Designing a minibinder against a Mesorhizobium S1 motif protein

A phenylalanine in a loop marks the site on this target, an S1 motif domain-containing protein from Mesorhizobium. Around it lie further loop residues and strands bearing leucines and charged side chains. The structures and binding outcomes that follow are all predictions, with no measured affinity behind them.

Target sequence: MAWEIADINIGDEVAITVTVLKLLDDGRASVSIPSYGFPHSIPAPKKSKPGDELQLTGEVTRVDEENRKVTVKAGGLITVDADTIIDWTPVRRKKMSLRDEAD

Starting minibinder, 81 residues: SPADKEAVRRMEPVLKELQQLLKEGIPESDVEESLDNPLFVTKQIHGDLTGGVTPKELLEILKNPDALQKFIDKMRKKASQ

Predicted starting complex, target first:
């Protein structure tokens, strides 16, 4: 995966590997998110077990290049180290066209 | 309990970060939504550590630095019981 934090823009989609800690009510699981200490849950497959790894995806809402942090909206706002991102999908359509940018 | 003390220790910097994001102009609706998830987990795993606060109530607490510190102090007291 070849990207730099400088390439990540607000509105892009990113993915992070998380680890199941506990199964919760309503088909959710509490997960460990690398570099993020606040409790967090995601929907989890019915067969999930503690220790399983899941992929958490979300939309970028803030990029802090200086501190190499990215804030992601993924069932809530989470701020993670850029190095923990395992996948990146640029927003399919930029907010403006190539012609607009040239102007 | 030791687990509850650790939970408060980990939650404090994130609550302060959310407060900072509000100051930077992150929409209140996004912050309110982000509070529901951890409150659900906290209730299920740590019992009534937050005192049954709702996402909307916690959002209002985040908007006031003195209120946030009181909230964190309250959680610390509960964690020590």
């Amino acid at each position: 995966m070849a990207w730099e934090i400088a390439d990540i823009n607000i509105g892009d989609e990113v993915a992070i590997t998380v680890t199941v800690l506990k199964l919760l009510d309503d088909g959710r699981a509490s997960v460990s998110i690398p570099s993020y200490g606040f409790p967090h849950s995601i929907p989890a497959p019915k067969k999930s077990k503690p220790g399983d790894e899941l992929q958490l995806t979300g939309e970028v809402t803030r990029v802090d290049e200086e501190n190499r942090k990215v804030t992601v909206k993924a069932g809530g706002l989470i701020t993670v180290d850029a190095d923990t991102i395992i996948d990146w999908t640029p927003v399919r359509r930029k907010k403006m066209s190539l012609r607009d940018e040239a102007d | 309990s030791p687990a509850d003390k650790e939970a408060v220790r980990r939650m404090e910097p994130v609550l302060k970060e959310l407060q900072q994001l509000l100051k930077e102009g992150i929409p209140e609706s996004d912050v309110e939504e982000s509070l529901d998830n951890p409150l659900f987990v906290t209730k299920q795993i740590h019992g009534d550590l937050t005192g049954g606060v709702t996402p909307k109530e916690l959002l209002e607490i985040l908007k006031n630095p003195d209120a946030l510190q009181k909230f964190i102090d309250k959680m610390r007291k509960k964690a020590s019981q």

The binder presents two helices. On helix 1, Arg10, Met11, Val14 and Leu15 meet the target loop from Tyr36 to Pro39, which includes that phenylalanine, Phe38. Binder Glu17 hydrogen-bonds to target Thr79, while Leu21 and Glu24 meet target Arg62. Helix 2 runs from target Lys73, past Leu77 and Ser41, to Leu24 and Asp25. Each trial mutates the binder and compares the result with the parent, meaning the best design so far.

Trial 1. The binder carrying p.Ile26Met is predicted to outperform the parent by a wide margin. In the binder loop between the helices, Ile26 only grazes target Thr61 and Leu77, whereas Met26 rests against Leu77. The longer, more flexible side chain probably reaches this hydrophobic surface more easily. Elsewhere, binder Glu17 gains a salt bridge to target Arg62, and binder Arg10 and Ser34 gain hydrogen bonds to the target backbone, although helix 1 loses some contact with target Phe38 and Pro39. Met26 is carried forward.

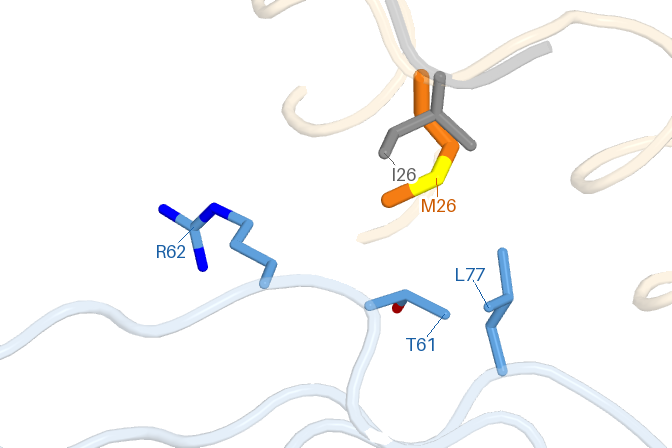
Close-up of p.Ile26Met with target Thr61, Arg62 and Leu77, showing the old side chain in gray, the new one in orange and target residues in blue. Here and below, any dashes link polar atoms that lie close in one sampled model; some don't hold up in repeat predictions, and the text doesn't count them.

Trial 2. Variant p.Ile45Asp is predicted to be affinity-lowering. Ile45, on helix 2, lightly brushes target Leu24 and Ser30, and Asp45 instead forms a salt bridge with target Lys22. An exposed ion pair may not repay the cost of placing a charge beside a leucine, and aspartate is also a poor helix former. The parent stays.

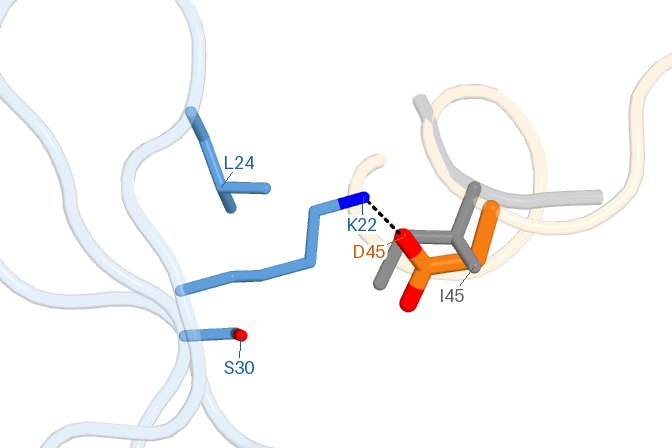
Close-up of p.Ile45Asp with target Lys22, Leu24 and Ser30.

Trial 3. Against the parent, the p.Asp30Asn variant loses heavily on predicted affinity. Asp30, on helix 2, makes a salt bridge with target Lys73. With Asn30, the binder has no reliably modelled position on the target, so new contacts cannot be read. Asparagine keeps nearly the same shape, which suggests that the negative charge is what matters. Asp30 is retained.

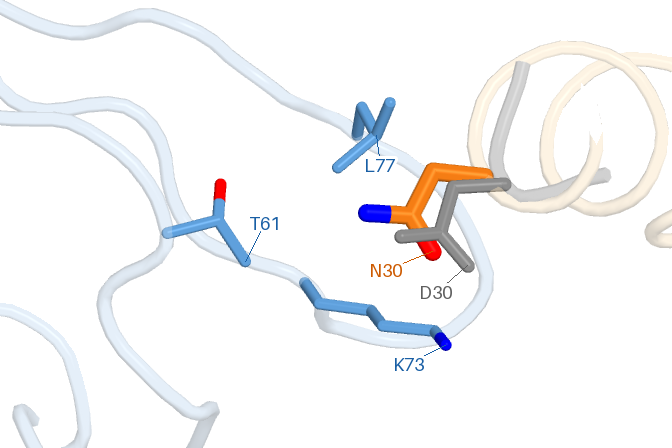
Close-up of p.Asp30Asn, laid onto the parent's pose, with target Thr61, Lys73 and Leu77.

Trial 4. With p.Met11Phe/p.Glu24Lys in place, predicted binding is far weaker than for the parent. Both positions lie on helix 1. Met11 touches target Phe38, and Phe11 touches both Phe38 and Pro39. Lys24 gives up the salt bridge from Glu24 to target Arg62 and finds no lasting partner, and binder Asp30 loses its bridge to target Lys73. A positive charge facing arginine is a plausible cause, but the two mutations are not separated here. Neither is kept.

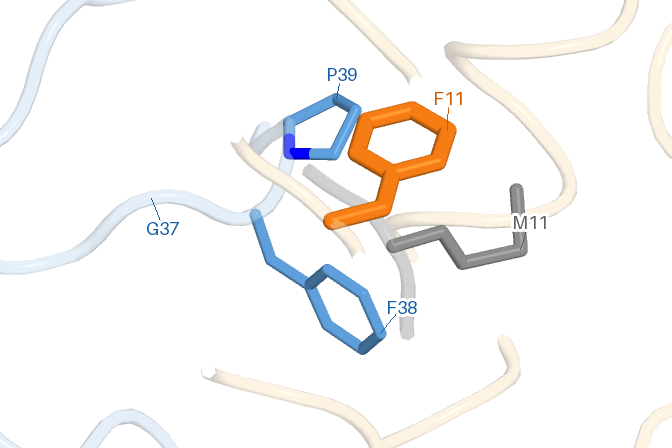
Close-up of p.Met11Phe with target Gly37, Phe38 and Pro39.

Trial 5. Carrying p.Ser34Phe, the binder is expected to fall far short of the parent. Ser34, on helix 2, lies against target Gly76 and Leu77 and hydrogen-bonds to the Leu77 backbone. The Phe34 variant cannot be placed on the target with confidence. A serine so close to the target backbone probably leaves little room for a ring, which also lacks a hydroxyl. The mutation is dropped.

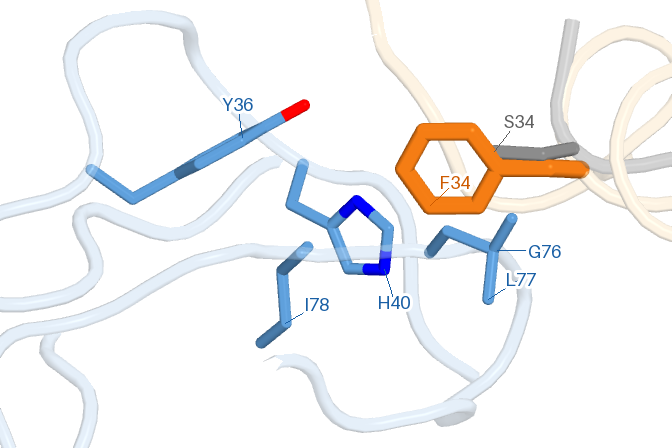
Close-up of p.Ser34Phe, laid onto the parent's pose, with target Tyr36, His40, Gly76, Leu77 and Ile78.

Trial 6. Variant p.Asn37Asp/p.Phe40Leu is computed to be strongly affinity-lowering. On helix 2, Asn37 hydrogen-bonds to target His40 and the backbone of Ser41 and Gly75, while Phe40 covers target Leu24, Arg28 and Ser41. The variant has no dependable binding pose. Aspartate lacks the amide's hydrogen-bond donor and leucine offers less surface than phenylalanine, so either or both could be responsible. The parent is unchanged.

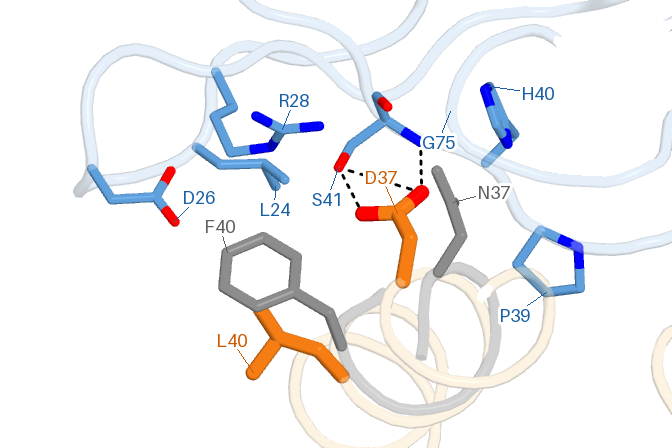
Close-up of p.Asn37Asp/p.Phe40Leu with target Leu24, Arg28, His40, Ser41 and Gly75.

Trial 7. The p.Val41Pro variant loses to the parent on predicted affinity, by a large margin. Val41 sits against target Phe38, Pro39 and Ser41, whereas with Pro41 the placement of the binder becomes uncertain. Proline has no backbone NH to donate within a helix, and here it likely distorts helix 2 at the heart of the interface. Val41 stays.

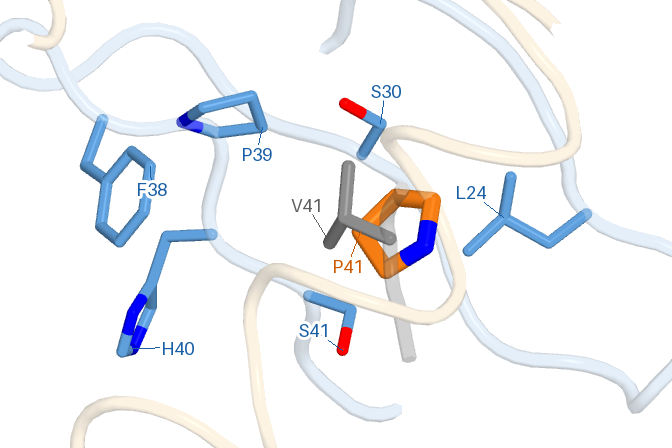
Close-up of p.Val41Pro with target Phe38, Pro39, His40 and Ser41.

Trial 8. With p.Leu21Val, binding is expected to be much weaker than for the parent. Both leucine and valine at this helix 1 position touch target Arg62, so the contacts do not explain the loss. Valine's shorter reach and lower helix propensity are possible reasons. Leu21 is retained.

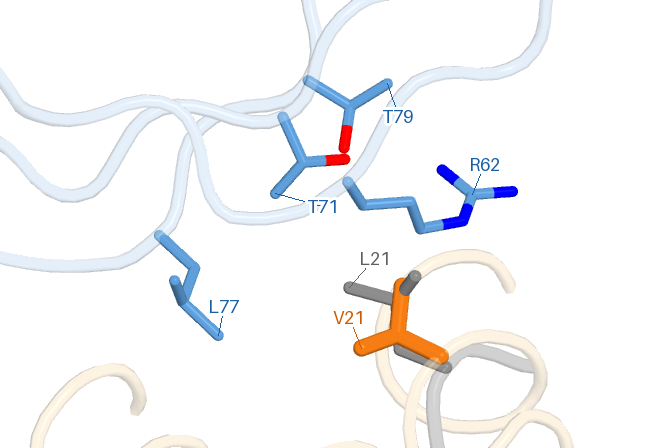
Close-up of p.Leu21Val with target Arg62, Thr71, Leu77 and Thr79.

Trial 9. The binder with p.Glu24Asn is predicted to underperform the parent badly. Glu24 pairs with target Arg62, but the shorter, neutral Asn24 makes no persistent contact with the target. This single mutation suggests that losing the salt bridge is costly even without the charge reversal of trial 4. It is not kept.

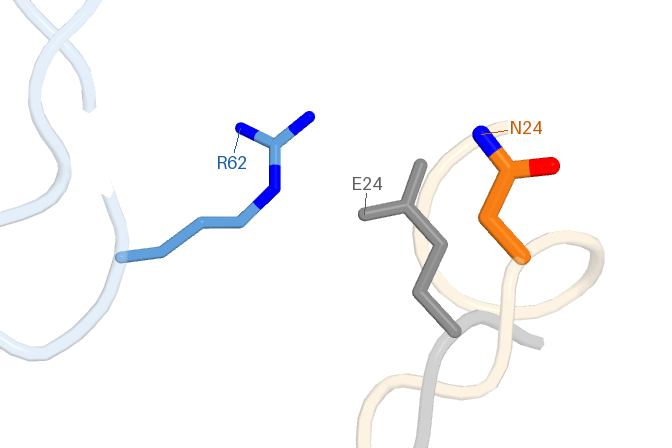
Close-up of p.Glu24Asn with target Arg62.

Trial 10. Variant p.Pro38Arg is predicted to be affinity-preserving. Binder Pro38, on helix 2, touches target Phe38. Arg38 keeps that contact, reaches target Tyr36, and hydrogen-bonds to Tyr36, His40 and the Leu77 backbone. However, salt bridges from binder Glu17 to target Arg62 and from binder Glu33 to target Lys73 disappear. Gains and losses may roughly cancel, and the parent remains.

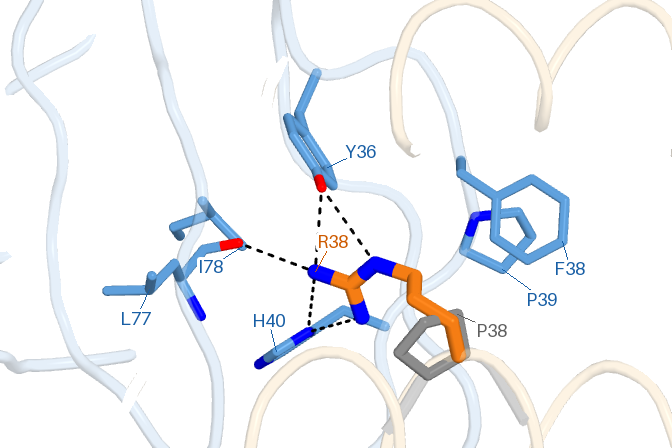
Close-up of p.Pro38Arg with target Tyr36, Phe38, His40 and Leu77.

Trial 11. Against the parent, the p.Thr42Met/p.Ile45Leu variant wins on predicted affinity. On helix 2, Thr42 only skims target Phe38, while Met42 settles against it. Leu45 turns the faint contacts of Ile45 into packing with target Lys22 and Leu24. Both new residues are nonpolar and favor helices, and the change at 45 contrasts with the charge of trial 2, but neither can be credited alone. Both are carried forward.

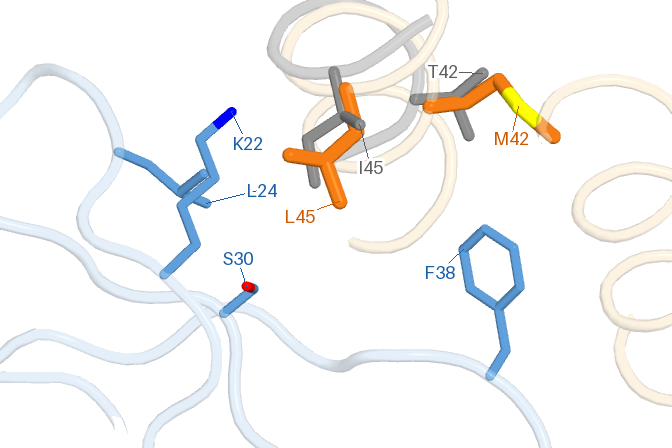
Close-up of p.Thr42Met/p.Ile45Leu with target Lys22, Leu24, Ser30 and Phe38.

Trial 12. With p.Arg10Glu in place, modelled binding is far weaker than for the parent. Arg10, on helix 1, lies along target Gly37 and Phe38 and hydrogen-bonds to the Gly37 backbone. Glu10 still touches both residues but loses the bond. A carboxylate cannot donate to a backbone carbonyl as arginine can, which may account for the drop. Arg10 stays.

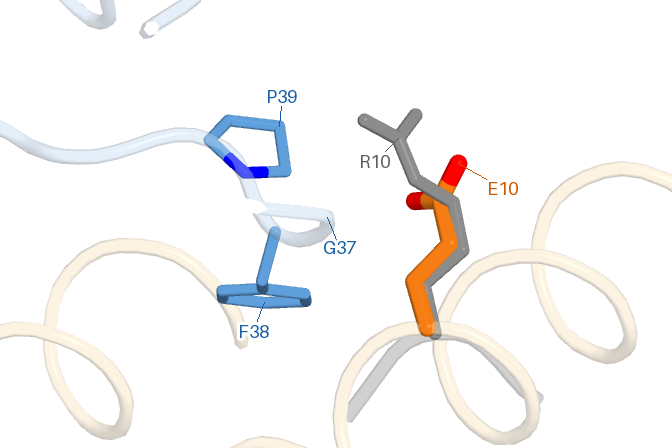
Close-up of p.Arg10Glu with target Gly37, Phe38 and Pro39.

Trial 13. The p.Glu24Val binder is expected to perform far below the parent. Val24 touches target Arg62 but cannot replace the salt bridge of Glu24, and binder Glu17 loses its own bridge to that arginine. Together with trial 9, this suggests that Arg62 needs an acidic partner here and that touching it is not enough. Glu24 is retained.

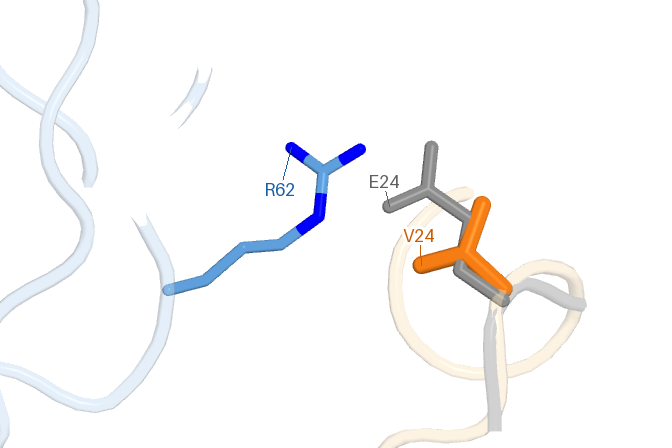
Close-up of p.Glu24Val with target Arg62.

Trial 14. Variant p.Pro38Ile is computed to be affinity-enhancing. Like the proline, binder Ile38 contacts target Phe38. Elsewhere, binder Met26 gains contact with target Thr61, and Asp30 with Lys73 and Leu77, while binder Asn37 loses its bond to target His40 and Leu45 its contact with Lys22. Arginine also removes the proline yet only ties, so a compact hydrophobic side chain may suit this spot, although the local contacts do not settle the reason. Ile38 joins the parent.

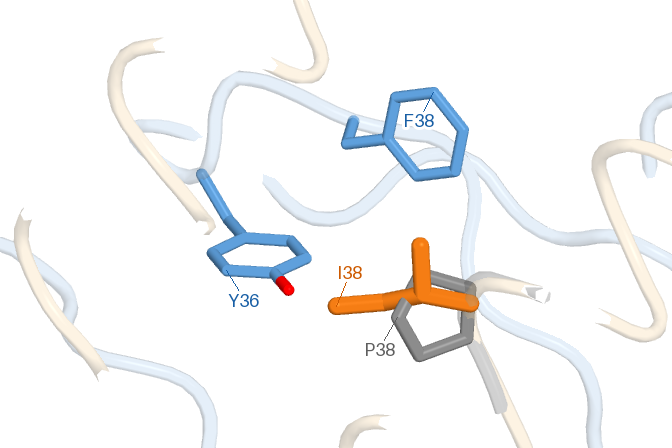
Close-up of p.Pro38Ile with target Tyr36 and Phe38.

Trial 15. Compared with the parent, p.Met26His/p.Asn37Leu loses on predicted affinity. Binder His26 keeps the loop's contacts with target Thr61 and Leu77 and adds a hydrogen bond to Thr61. Leu37 touches target His40 and Gly75 and bonds to Ser41 through its own backbone, but the bond from Asn37 to the Gly75 backbone is gone. Losing the amide may matter, as may a more polar residue beside Leu77, and the trial cannot distinguish them. Neither mutation is kept.

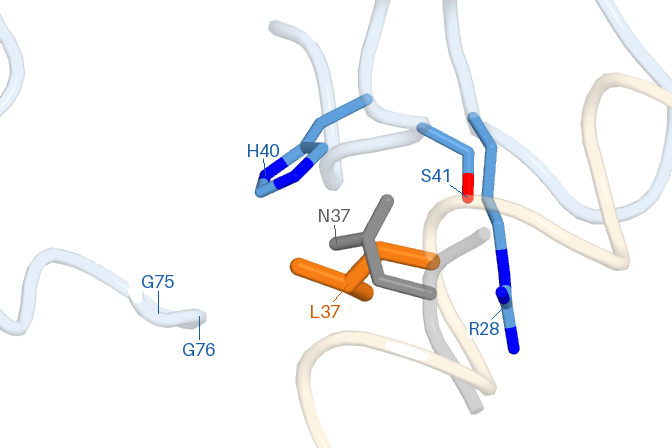
Close-up of p.Asn37Leu with target Arg28, His40, Ser41, Gly75 and Gly76.

Trial 16. With p.Leu18Arg, predicted binding is much weaker than for the parent. Leu18, on helix 1, rests against target Leu77, whereas Arg18 makes only glancing contact with Tyr36, Phe38 and Leu77. Binder Arg10 also loses its hold on target Gly37 and Phe38. A charge in this hydrophobic pocket probably unsettles helix 1. Leu18 stays.

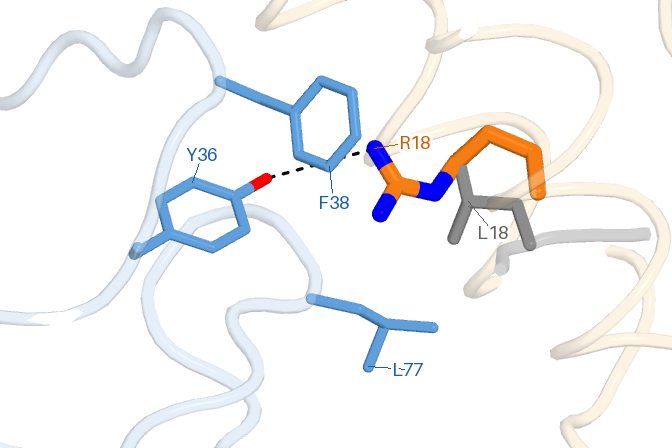
Close-up of p.Leu18Arg with target Tyr36, Phe38 and Leu77.

Trial 17. The binder carrying p.Asn37Tyr is predicted to trail the parent by a long way. Tyr37 spreads over target Arg28, His40, Gly75 and Gly76 and keeps a hydrogen bond to the Gly75 backbone, but loses the bonds that Asn37 makes to Ser41. The site seems to prefer a small, neutral amide that links Ser41 and Gly75, consistent with the aspartate and leucine variants. Asn37 is retained.

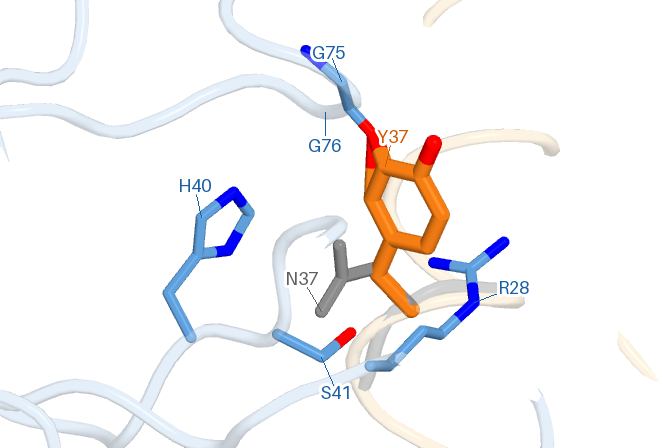
Close-up of p.Asn37Tyr with target Arg28, His40, Ser41, Gly75 and Gly76.

Trial 18. Variant p.Glu24Gln/p.Ser34Asn is expected to be sharply affinity-lowering. Gln24 has about the length of glutamate but no charge, and the salt bridge with target Arg62 dwindles to a slight touch. Asn34 preserves the contacts of Ser34 with target Gly76 and Leu77, including the backbone hydrogen bond. The earlier results at position 24 make the lost charge the likelier cause, though a cost from Asn34 cannot be excluded. The parent stands.

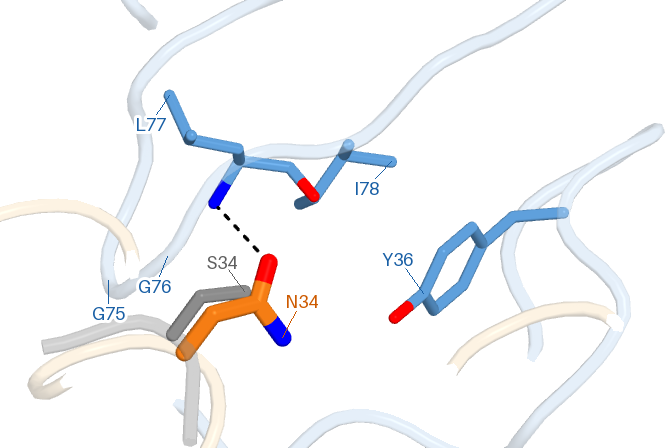
Close-up of p.Ser34Asn with target Tyr36, Gly75, Gly76, Leu77 and Ile78.

The best design overall comes from trial 14 and carries p.Ile26Met/p.Pro38Ile/p.Thr42Met/p.Ile45Leu. It is predicted to bind far better than the starting design, with a confidently modelled interface.

Final sequence: SPADKEAVRRMEPVLKELQQLLKEGMPESDVEESLDNILFVMKQLHGDLTGGVTPKELLEILKNPDALQKFIDKMRKKASQ

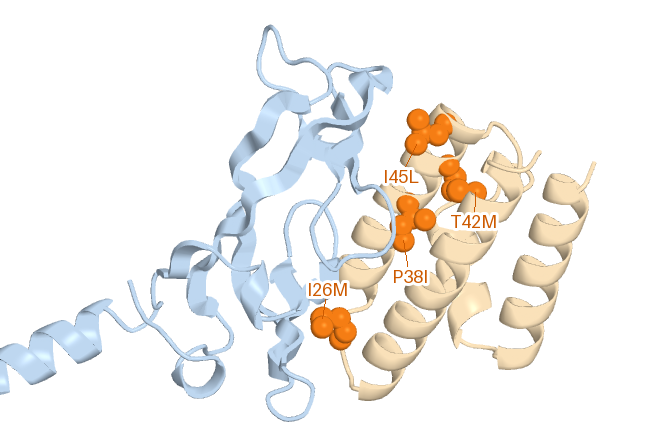
The whole final complex, with the target in pale blue, the binder in pale orange and the side chains that differ from the start as orange spheres.

The predictions favor nonpolar side chains over the target's hydrophobic residues. Binder Met11, Ile38, Val41 and Met42 surround target Phe38, binder Leu18 and Met26 cover target Leu77, and binder Phe40 lies over target Leu24. Nearby, Leu45 is favored as part of a pair with Met42.

The predictions also favor specific polar partners. Target Arg62 calls for glutamate at binder position 24, with Leu21 and Glu17 alongside, and target Lys73 calls for aspartate at 30. Binder Arg10, Ser34 and Asn37 supply hydrogen bonds to the target backbone at Gly37, Leu77, Ser41 and Gly75.

On the same predicted evidence, a binder should avoid neutralizing the acids at 24 and 30, reversing the charge at 10, or placing arginine at 18 or aspartate at 45. Aromatic rings at 34 and 37, valine at 21 and proline at 41 are likewise disfavored. An added salt bridge or hydrogen bond does not by itself improve predicted binding, and is best judged together with what the rest of the interface gives up.